# ComFB meets a nanobody, one mutation at a time

The target is the competence protein ComFB from Piscirickettsiaceae.

Target sequence: MAMDTVHNYYERLIFNEIKEKYGDNIDENQAADMACIALNRIAPRYIRYDIDMSFYMSTDEHWEIQKRVTKAVKKAYKKVKD

Starting nanobody, the first current lead, with each chain numbered sequentially: QVKLQQSGGGLVQPGGSLRLSCAASESISSALAAGWYRQAPGNQRELVATINKPGVIKYADSVKGRFTISRDNAKNTVYLQMNNLEPGDTAVYYCNLVYLNSDGVPVFYWGQGTQVTVSS

Predicted structure:
Amino acid sequence: MAMDTVHNYYERLIFNEIKEKYGDNIDENQAADMACIALNRIAPRYIRYDIDMSFYMSTDEHWEIQKRVTKAVKKAYKKVKD
Amino acid sequence: QVKLQQSGGGLVQPGGSLRLSCAASESISSALAAGWYRQAPGNQRELVATINKPGVIKYADSVKGRFTISRDNAKNTVYLQMNNLEPGDTAVYYCNLVYLNSDGVPVFYWGQGTQVTVSS
């Protein structure tokens, strides 16, 4: 269904950051809590296909998005370890 | 893992030209974007030029009309042609490539850096 393609661009980036940077230090419930916290700290960008956004971004735009993700997930980690 | 090897650079007089090269160990046709950055001593690293997958190019205002980014997919190489060089262009120049990994997440690769010095 076409509606099933609608998602926030930041979801996959945040899930990957949690797994890659913090996965050894958290359980599944903490990871889910971190995802919620981090997603709520970044204004969502709703799209249907990631490639429609990522194809048109310059290197600096990709990097700025990654910096936002890194910061939001770091803050989420501190909150779940509090 | 993508490995980037830079070449070119060196010492040049004001008004001169240089061409920087950045050869990738994997196909650059699959990259989301390529870019050139520079860093002078005491300054932050700044964007010089970038080209995305469809071929849309952006330049820093300070280099517009003098520098040209290009790519050669057959040689897996990104270029920066620098004309009418000024002392203010003196910096270490870094190439950057962004690839999409198997999880759909952008991954960033950097070259080792190439010194460009413009002085008489």
């Amino acid at each position: 269904m076409a509606m099933d393609t609608v998602h926030n661009y930041y979801e996959r980036l945040i899930f990957n950051e949690i797994k890659e940077k913090y996965g050894d230090n958290i359980d599944e419930n903490q990871a889910a809590d971190m995802a919620c916290i981090a997603l709520n700290r970044i204004a969502p960008r709703y799209i249907r296909y990631d490639i429609d956004m990522s194809f048109y971004m310059s290197t600096d735009e990709h990097w700025e998005i990654q910096k936002r993700v890194t910061k939001a997930v770091k803050k989420a980690y501190k909150k779940v370890k509090d | 893992q993508v490995k980037l090897q830079q070449s070119g650079g060196g010492l040049v007089q004001p008004g001169g030209s240089l061409r920087l090269s950045c050869a990738a160990s994997e196909s650059i046709s699959s990259a989301l974007a390529a870019g050139w950055y520079r860093q002078a001593p005491g300054n932050q690293r700044e964007l010089v030029a970038t080209i995305n997958k469809p071929g849309v190019i952006k330049y820093a205002d300070s280099v517009k009309g003098r520098f040209t980014i290009s790519r050669d997919n057959a040689k897996n190489t990104v270029y920066l042609q620098m004309n009418n060089l000024e002392p203010g262009d003196t910096a270490v120049y870094y190439c950057n490539l962004v690839y999409l990994n198997s999880d759909g997440v952008p991954v960033f690769y950097w070259g080792q850096g190439t010194q460009v010095t413009v002085s008489s």

Nothing here has been measured in a lab: the structures are computed, and each effect is called from how a structure prediction model scores the interface.

## CDR1 and CDR2 at the target's Thr59

Q: Ala33 sits in the nanobody's CDR1. What does Ala33Ser do?

A: The variant is less likely to bind than the current lead, by the model, so the starting design stays. There, Ala33 packs against the target's Ser58 and Thr59. With serine, the model no longer places the interface with confidence, so no new contacts can be read. The added hydroxyl may simply suit this close-packed spot less well than alanine's small, nonpolar side chain.

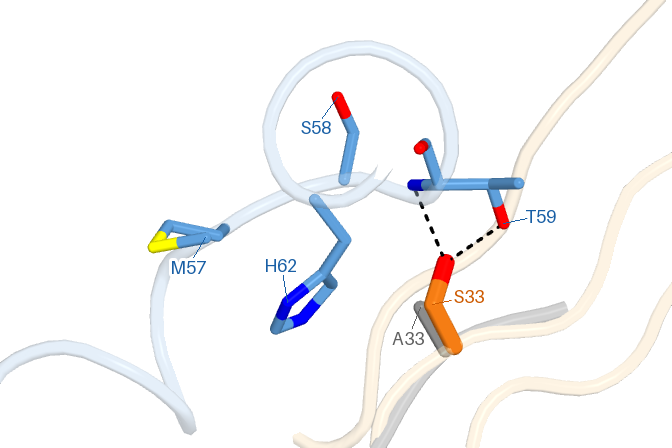
Ala33Ser in close-up, with the old side chain gray, the new one orange, and the target's Met57, Ser58, Thr59 and His62 blue. Dashes in these pictures mark polar contacts in a single prediction; only those that persist from model to model count as bonds in the text.

Q: Thr50 is in CDR2. What if it becomes isoleucine, as Thr50Ile?

A: The modelled interaction gets much weaker, and the lead is unchanged. Thr50 packs on the target's Ser58 and hydrogen-bonds to both the side chain and the backbone of Thr59. Isoleucine is also branched but has no side-chain group that can hydrogen-bond. Losing those bonds probably explains much of the drop, although the variant's own pose is too uncertain to confirm it.

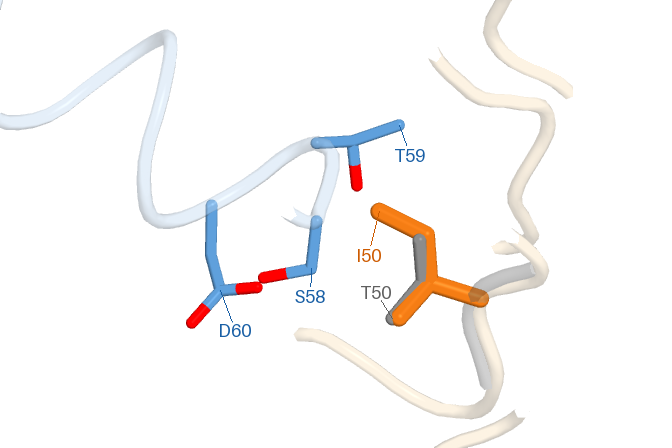
Thr50Ile laid onto the earlier design's pose, beside the target's Ser58, Thr59 and Asp60.

## CDR3 from Thr59 to the Arg12 helix

Q: Asn96 is at the start of CDR3. How does Asn96His fare?

A: It scores far below the current lead, which carries on as before. Asn96 packs against the target's Thr59, and the model offers no reliable position for the histidine. Histidine is bulkier than asparagine and has an aromatic ring, so it may not fit in the same space.

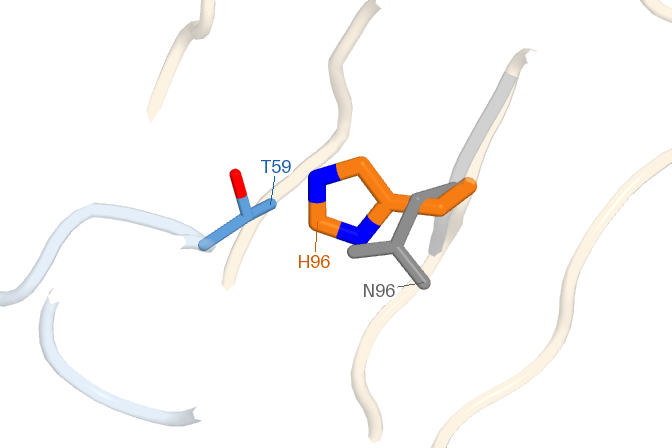
Asn96His laid onto the earlier design's pose, next to the target's Thr59.

Q: What happens with Gly35Asp/Val105Glu, one mutation in CDR1 and the other in CDR3?

A: By the model, this variant is far less likely to bind, and the lead holds. Gly35 only grazes the target's Thr59, whereas Val105 packs on Arg12, Leu13 and Asn16. Neither new side chain can be placed dependably. A charged glutamate probably sits poorly against nonpolar Leu13, even with Arg12 nearby, but the pair leaves each mutation's share unknown.

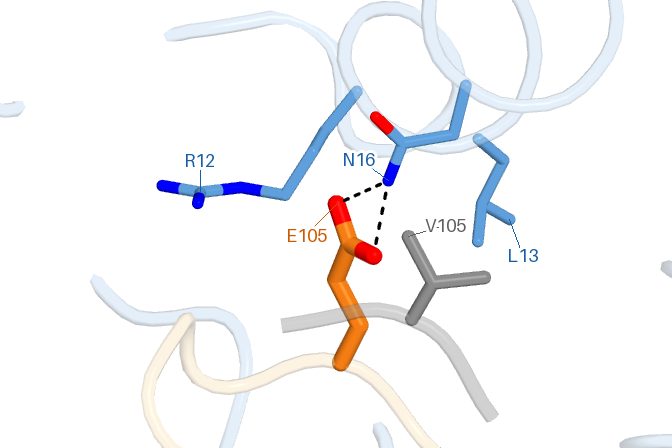
Val105Glu at the target's Arg12, Leu13 and Asn16.

Q: Asp103 lies further along CDR3. What does Asp103Tyr change?

A: The modelled interaction gets stronger, and this variant becomes the current lead. Asp103 makes only slight contact with the target's Arg12, Asn16 and Lys19. Tyr103 packs properly on Arg12 and Asn16. Its larger aromatic side chain likely covers more of the helix than the short aspartate could, which seems to outweigh losing a negative charge near Arg12 and Lys19.

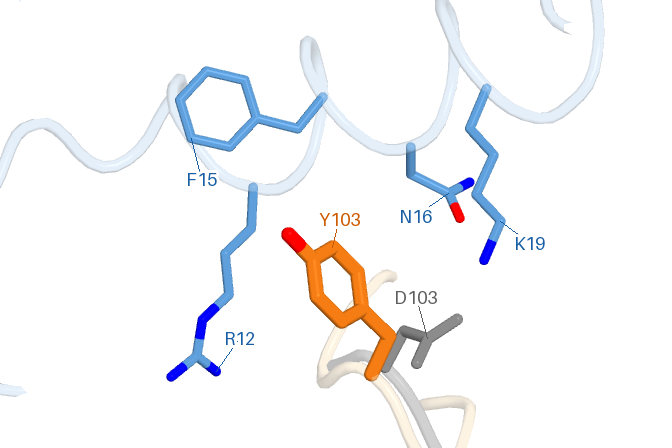
Asp103Tyr beside the target's Arg12, Phe15, Asn16 and Lys19.

Q: Val98 and Val105 are both in CDR3. What does Val98Thr/Val105Trp do to the new lead?

A: It scores far below, so the Tyr103 design remains the lead. Val98 packs on the target's Thr59 and His62, and Val105 on Arg12, Leu13 and Asn16. The model settles on no clear pose for the replacements. Tryptophan may be too large for valine's place, and threonine brings polarity to a nonpolar contact, but the two effects can't be separated.

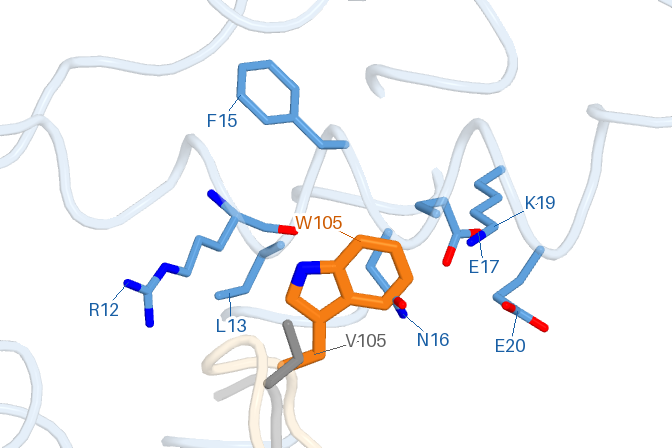
Val105Trp laid onto the earlier design's pose, near the target's Arg12, Leu13, Phe15, Asn16, Glu17, Lys19 and Glu20.

## CDR1 and CDR2 around Phe55

Q: What if two CDR1 side chains are trimmed, as Leu32Ala/Ala34Gly?

A: The variant is much less likely to bind, by the model, and is not carried forward. Leu32 packs on the target's Ser54, Phe55 and His62, while Ala34 just brushes Thr59. With both shortened, the predicted pose becomes unreliable. Alanine offers far less nonpolar surface to Phe55 than leucine does, a likely cause, though the glycine may contribute.

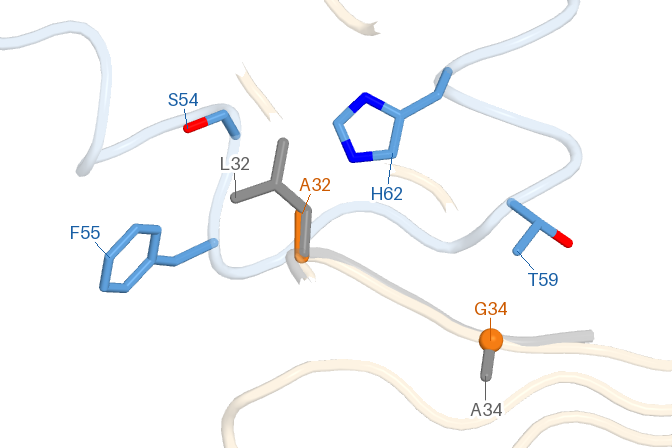
Leu32Ala/Ala34Gly laid onto the earlier design's pose, with the target's Ser54, Phe55, Thr59 and His62.

Q: Lys53 is in CDR2 and Val105 in CDR3. How does Lys53Val/Val105Phe compare?

A: The modelled interaction gets weaker, and the lead stays put. Yet the contacts look much the same: residue 53 still packs on the target's Phe55, and residue 105 on Arg12, Leu13 and Asn16. The contacts therefore don't explain the loss. Phenylalanine's extra bulk at position 105 is one possible cause, and the loss of lysine's charge is another.

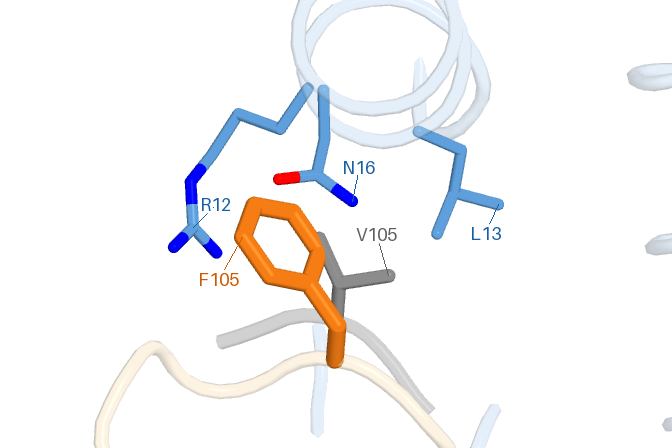
Val105Phe at the target's Arg12, Leu13 and Asn16.

Q: Next comes Ala34Met/Pro54Ile, in CDR1 and CDR2. What is the effect?

A: This variant scores above the current lead and replaces it. Met34 touches the target's Thr59 as lightly as Ala34 did. Pro54 packs on Phe55 and Tyr56, whereas Ile54 packs on Tyr56 alone. Next to it, Lys53 gains a backbone-to-backbone hydrogen bond with Phe55. That bond may help offset the lost packing, but the pair doesn't show which mutation matters more.

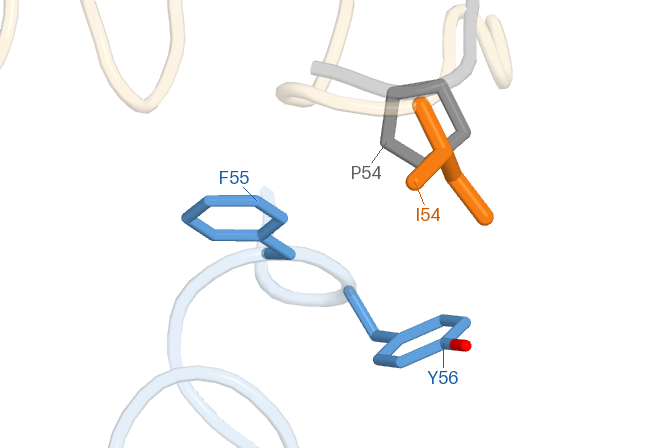
Pro54Ile beside the target's Phe55 and Tyr56.

## The far end of CDR3

Q: Pro106 is late in CDR3. What does Pro106His do?

A: The prediction falls sharply, and the lead is kept. Pro106 barely meets the target's Tyr9, Leu13, His62 and Gln66. His106 packs on Leu13 and hydrogen-bonds to His62 and Gln66, while Tyr103 adds a hydrogen bond from its backbone to Asn16. But Val105 loses its packing on Arg12 and Leu13. The new polar contacts apparently don't make up for that lost nonpolar one.

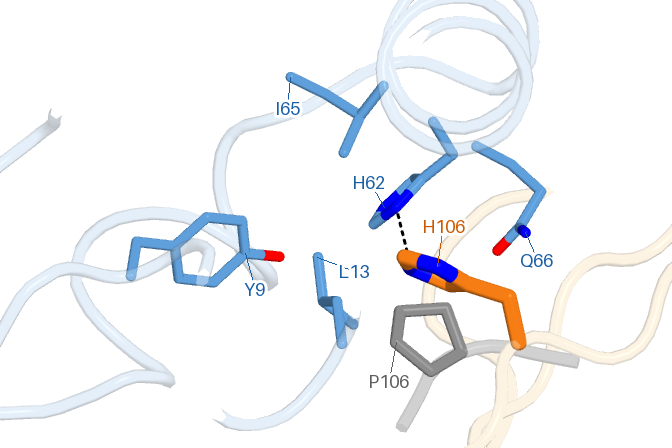
Pro106His among the target's Tyr9, Leu13, His62, Ile65 and Gln66.

Q: Does Asn101Leu/Val105Leu, with both mutations in CDR3, do any better?

A: No: it is far less likely to bind than the current lead, by the model. Asn101 only skims the target's Asn16, and Leu101 has no steady contact. Leu105 packs on the same Arg12, Leu13 and Asn16 as valine. Away from both mutations, Lys58 loses its hydrogen bond to Ser58. That is a real loss, but it seems small for so large a drop, and the pair hides which leucine is responsible.

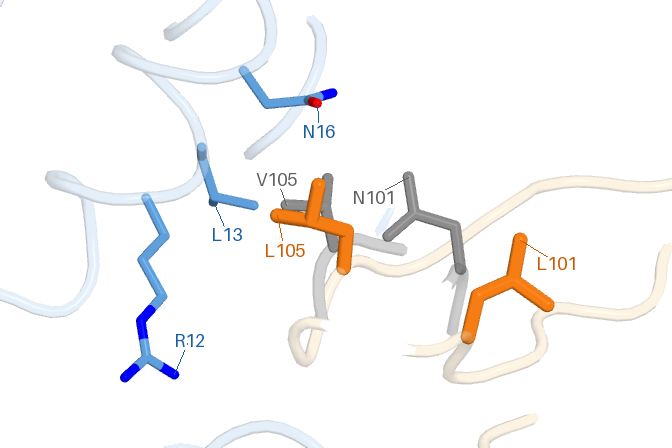
Asn101Leu/Val105Leu near the target's Arg12, Leu13 and Asn16.

## CDR1 and CDR2 on Phe55 and Tyr56

Q: What does Leu32Ile/Asn52Pro, in CDR1 and CDR2, do?

A: The modelled interaction gets stronger, making this the current lead. Ile32 keeps the packing on the target's Phe55 and His62 but not on Ser54. Asn52 packs on Tyr56 and hydrogen-bonds to its backbone; Pro52 gives up that bond and packs on Tyr56 and Met57. Ile54 now packs on Phe55 too and pairs with it through a backbone-to-backbone hydrogen bond. These gains plausibly outweigh the lost bond, with credit shared between the two mutations.

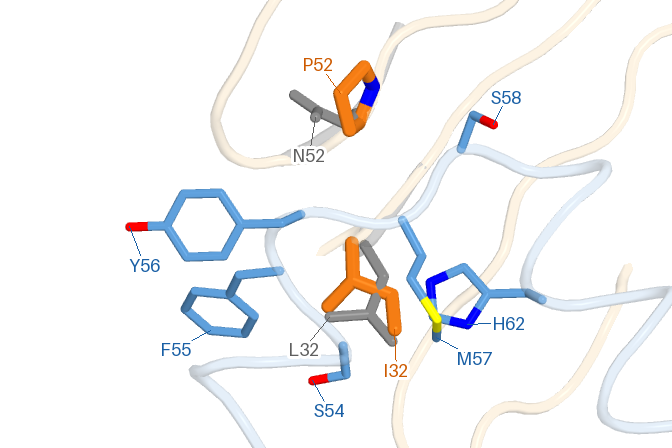
Leu32Ile/Asn52Pro with the target's Ser54, Phe55, Tyr56, Met57, Ser58 and His62.

## CDR3 with its CDR1 and CDR2 neighbors

Q: How does Ile32Leu/Pro106Ser, in CDR1 and CDR3, compare?

A: It scores far below the lead, which stands. Leu32 packs on the target's Phe55 and His62 just as Ile32 does. Ser106 trades proline's faint contacts for a hydrogen bond to His62, but Asn96 loses its packing on Thr59, and Val105 loses Arg12 and Leu13. As with Pro106His, a polar gain comes with lost packing, which points toward position 106 without proving it.

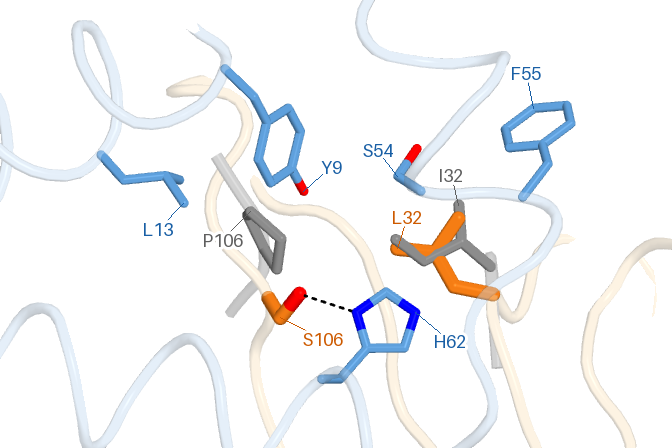
Ile32Leu/Pro106Ser with the target's Tyr9, Leu13, Ser54, Phe55 and His62.

Q: What about Ile54Pro/Pro106Asp, in CDR2 and CDR3?

A: By the model, binding becomes much less likely, and nothing is carried forward. Ile54 packs on the target's Phe55 and Tyr56 and shares a backbone hydrogen bond with Phe55, while Pro106 only grazes Tyr9, Leu13 and His62. The new pose is too uncertain to read. Aspartate's charge beside Leu13 may hurt, as may losing isoleucine's contacts.

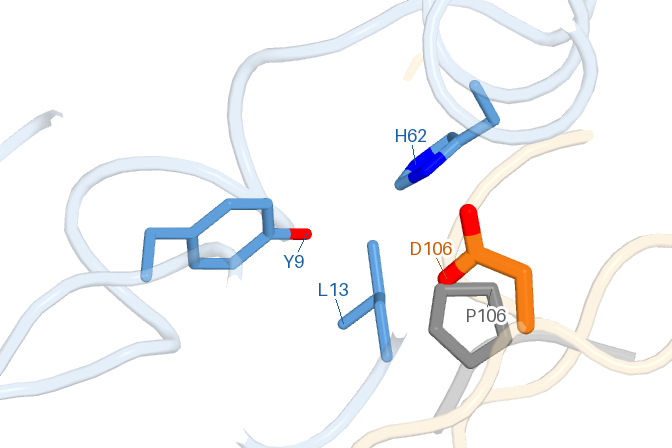
Pro106Asp laid onto the earlier design's pose, by the target's Tyr9, Leu13 and His62.

Q: And Asn101Leu on its own, in CDR3?

A: The modelled interaction again gets much weaker, so the lead remains. Asn101 has only a passing contact with the target's Asn16, and leucine has none that lasts. So slight a loss hardly accounts for the size of the drop. Swapping a polar side chain for a greasy one with little to pack on may be part of it.

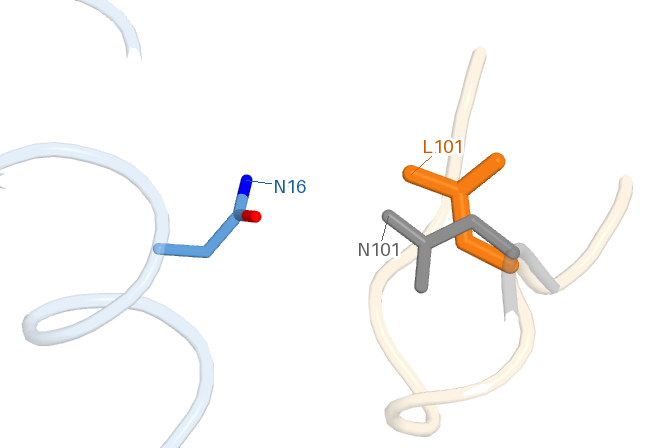
Asn101Leu near the target's Asn16.

Q: Does Asn101Ser, at the same CDR3 position, behave alike?

A: It scores level with the current lead, so the lead is kept. Serine also lacks a steady contact with the target's Asn16, which suggests that this touch matters little. Serine is small and polar, so polarity may be what position 101 needs.

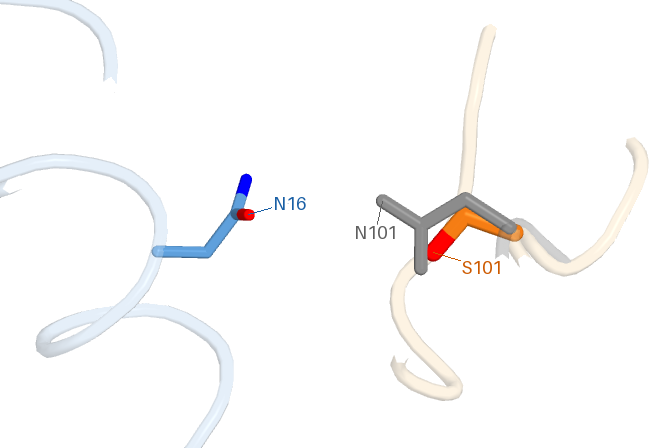
Asn101Ser near the target's Asn16.

## The final design

The best design carries Asp103Tyr, Ala34Met/Pro54Ile and Leu32Ile/Asn52Pro, and is predicted to bind far better than the start: QVKLQQSGGGLVQPGGSLRLSCAASESISSAIAMGWYRQAPGNQRELVATIPKIGVIKYADSVKGRFTISRDNAKNTVYLQMNNLEPGDTAVYYCNLVYLNSYGVPVFYWGQGTQVTVSS

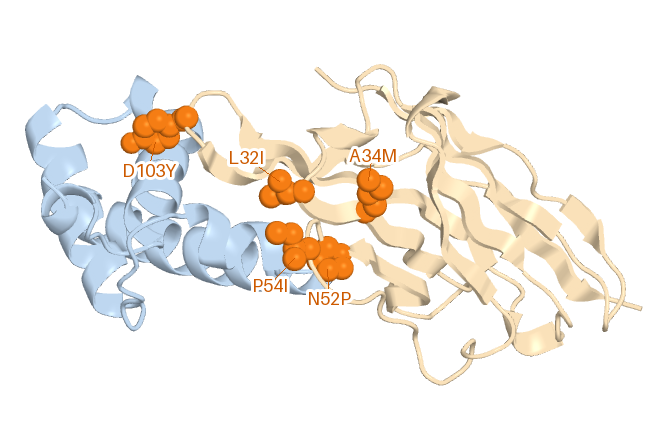
The whole final complex, with the target pale blue, the nanobody pale orange, and the side chains that differ from the start as orange spheres.

## What this target wants from a binder

The predictions favor a nonpolar patch over the target's Phe55, Tyr56 and His62. Leucine or isoleucine at position 32 serves it, as does isoleucine at 54, where backbone pairing with Phe55 also appears. Proline at 52 fits the lead, though it was only tried with Leu32Ile.

Around Thr59, they favor a small residue at 33, asparagine at 96 and a hydrogen-bonding threonine at 50. Lys58, which forms a salt bridge with Asp60, and Phe108, which packs on His62, Trp63 and Gln66, look useful too, but neither was varied.

Along the Arg12 helix, tyrosine at 103 is favored over aspartate. Valine looks best at 105: glutamate, tryptophan, phenylalanine and leucine all came with losses, though always alongside another mutation. Proline is best kept at 106, where histidine alone does great predicted harm, and serine and aspartate fared badly in pairs. Position 101 tolerates asparagine or serine, but not leucine.

The broader lesson is to avoid buying a new hydrogen bond at the cost of packing, and to avoid bulk or charge where a small nonpolar side chain already fits.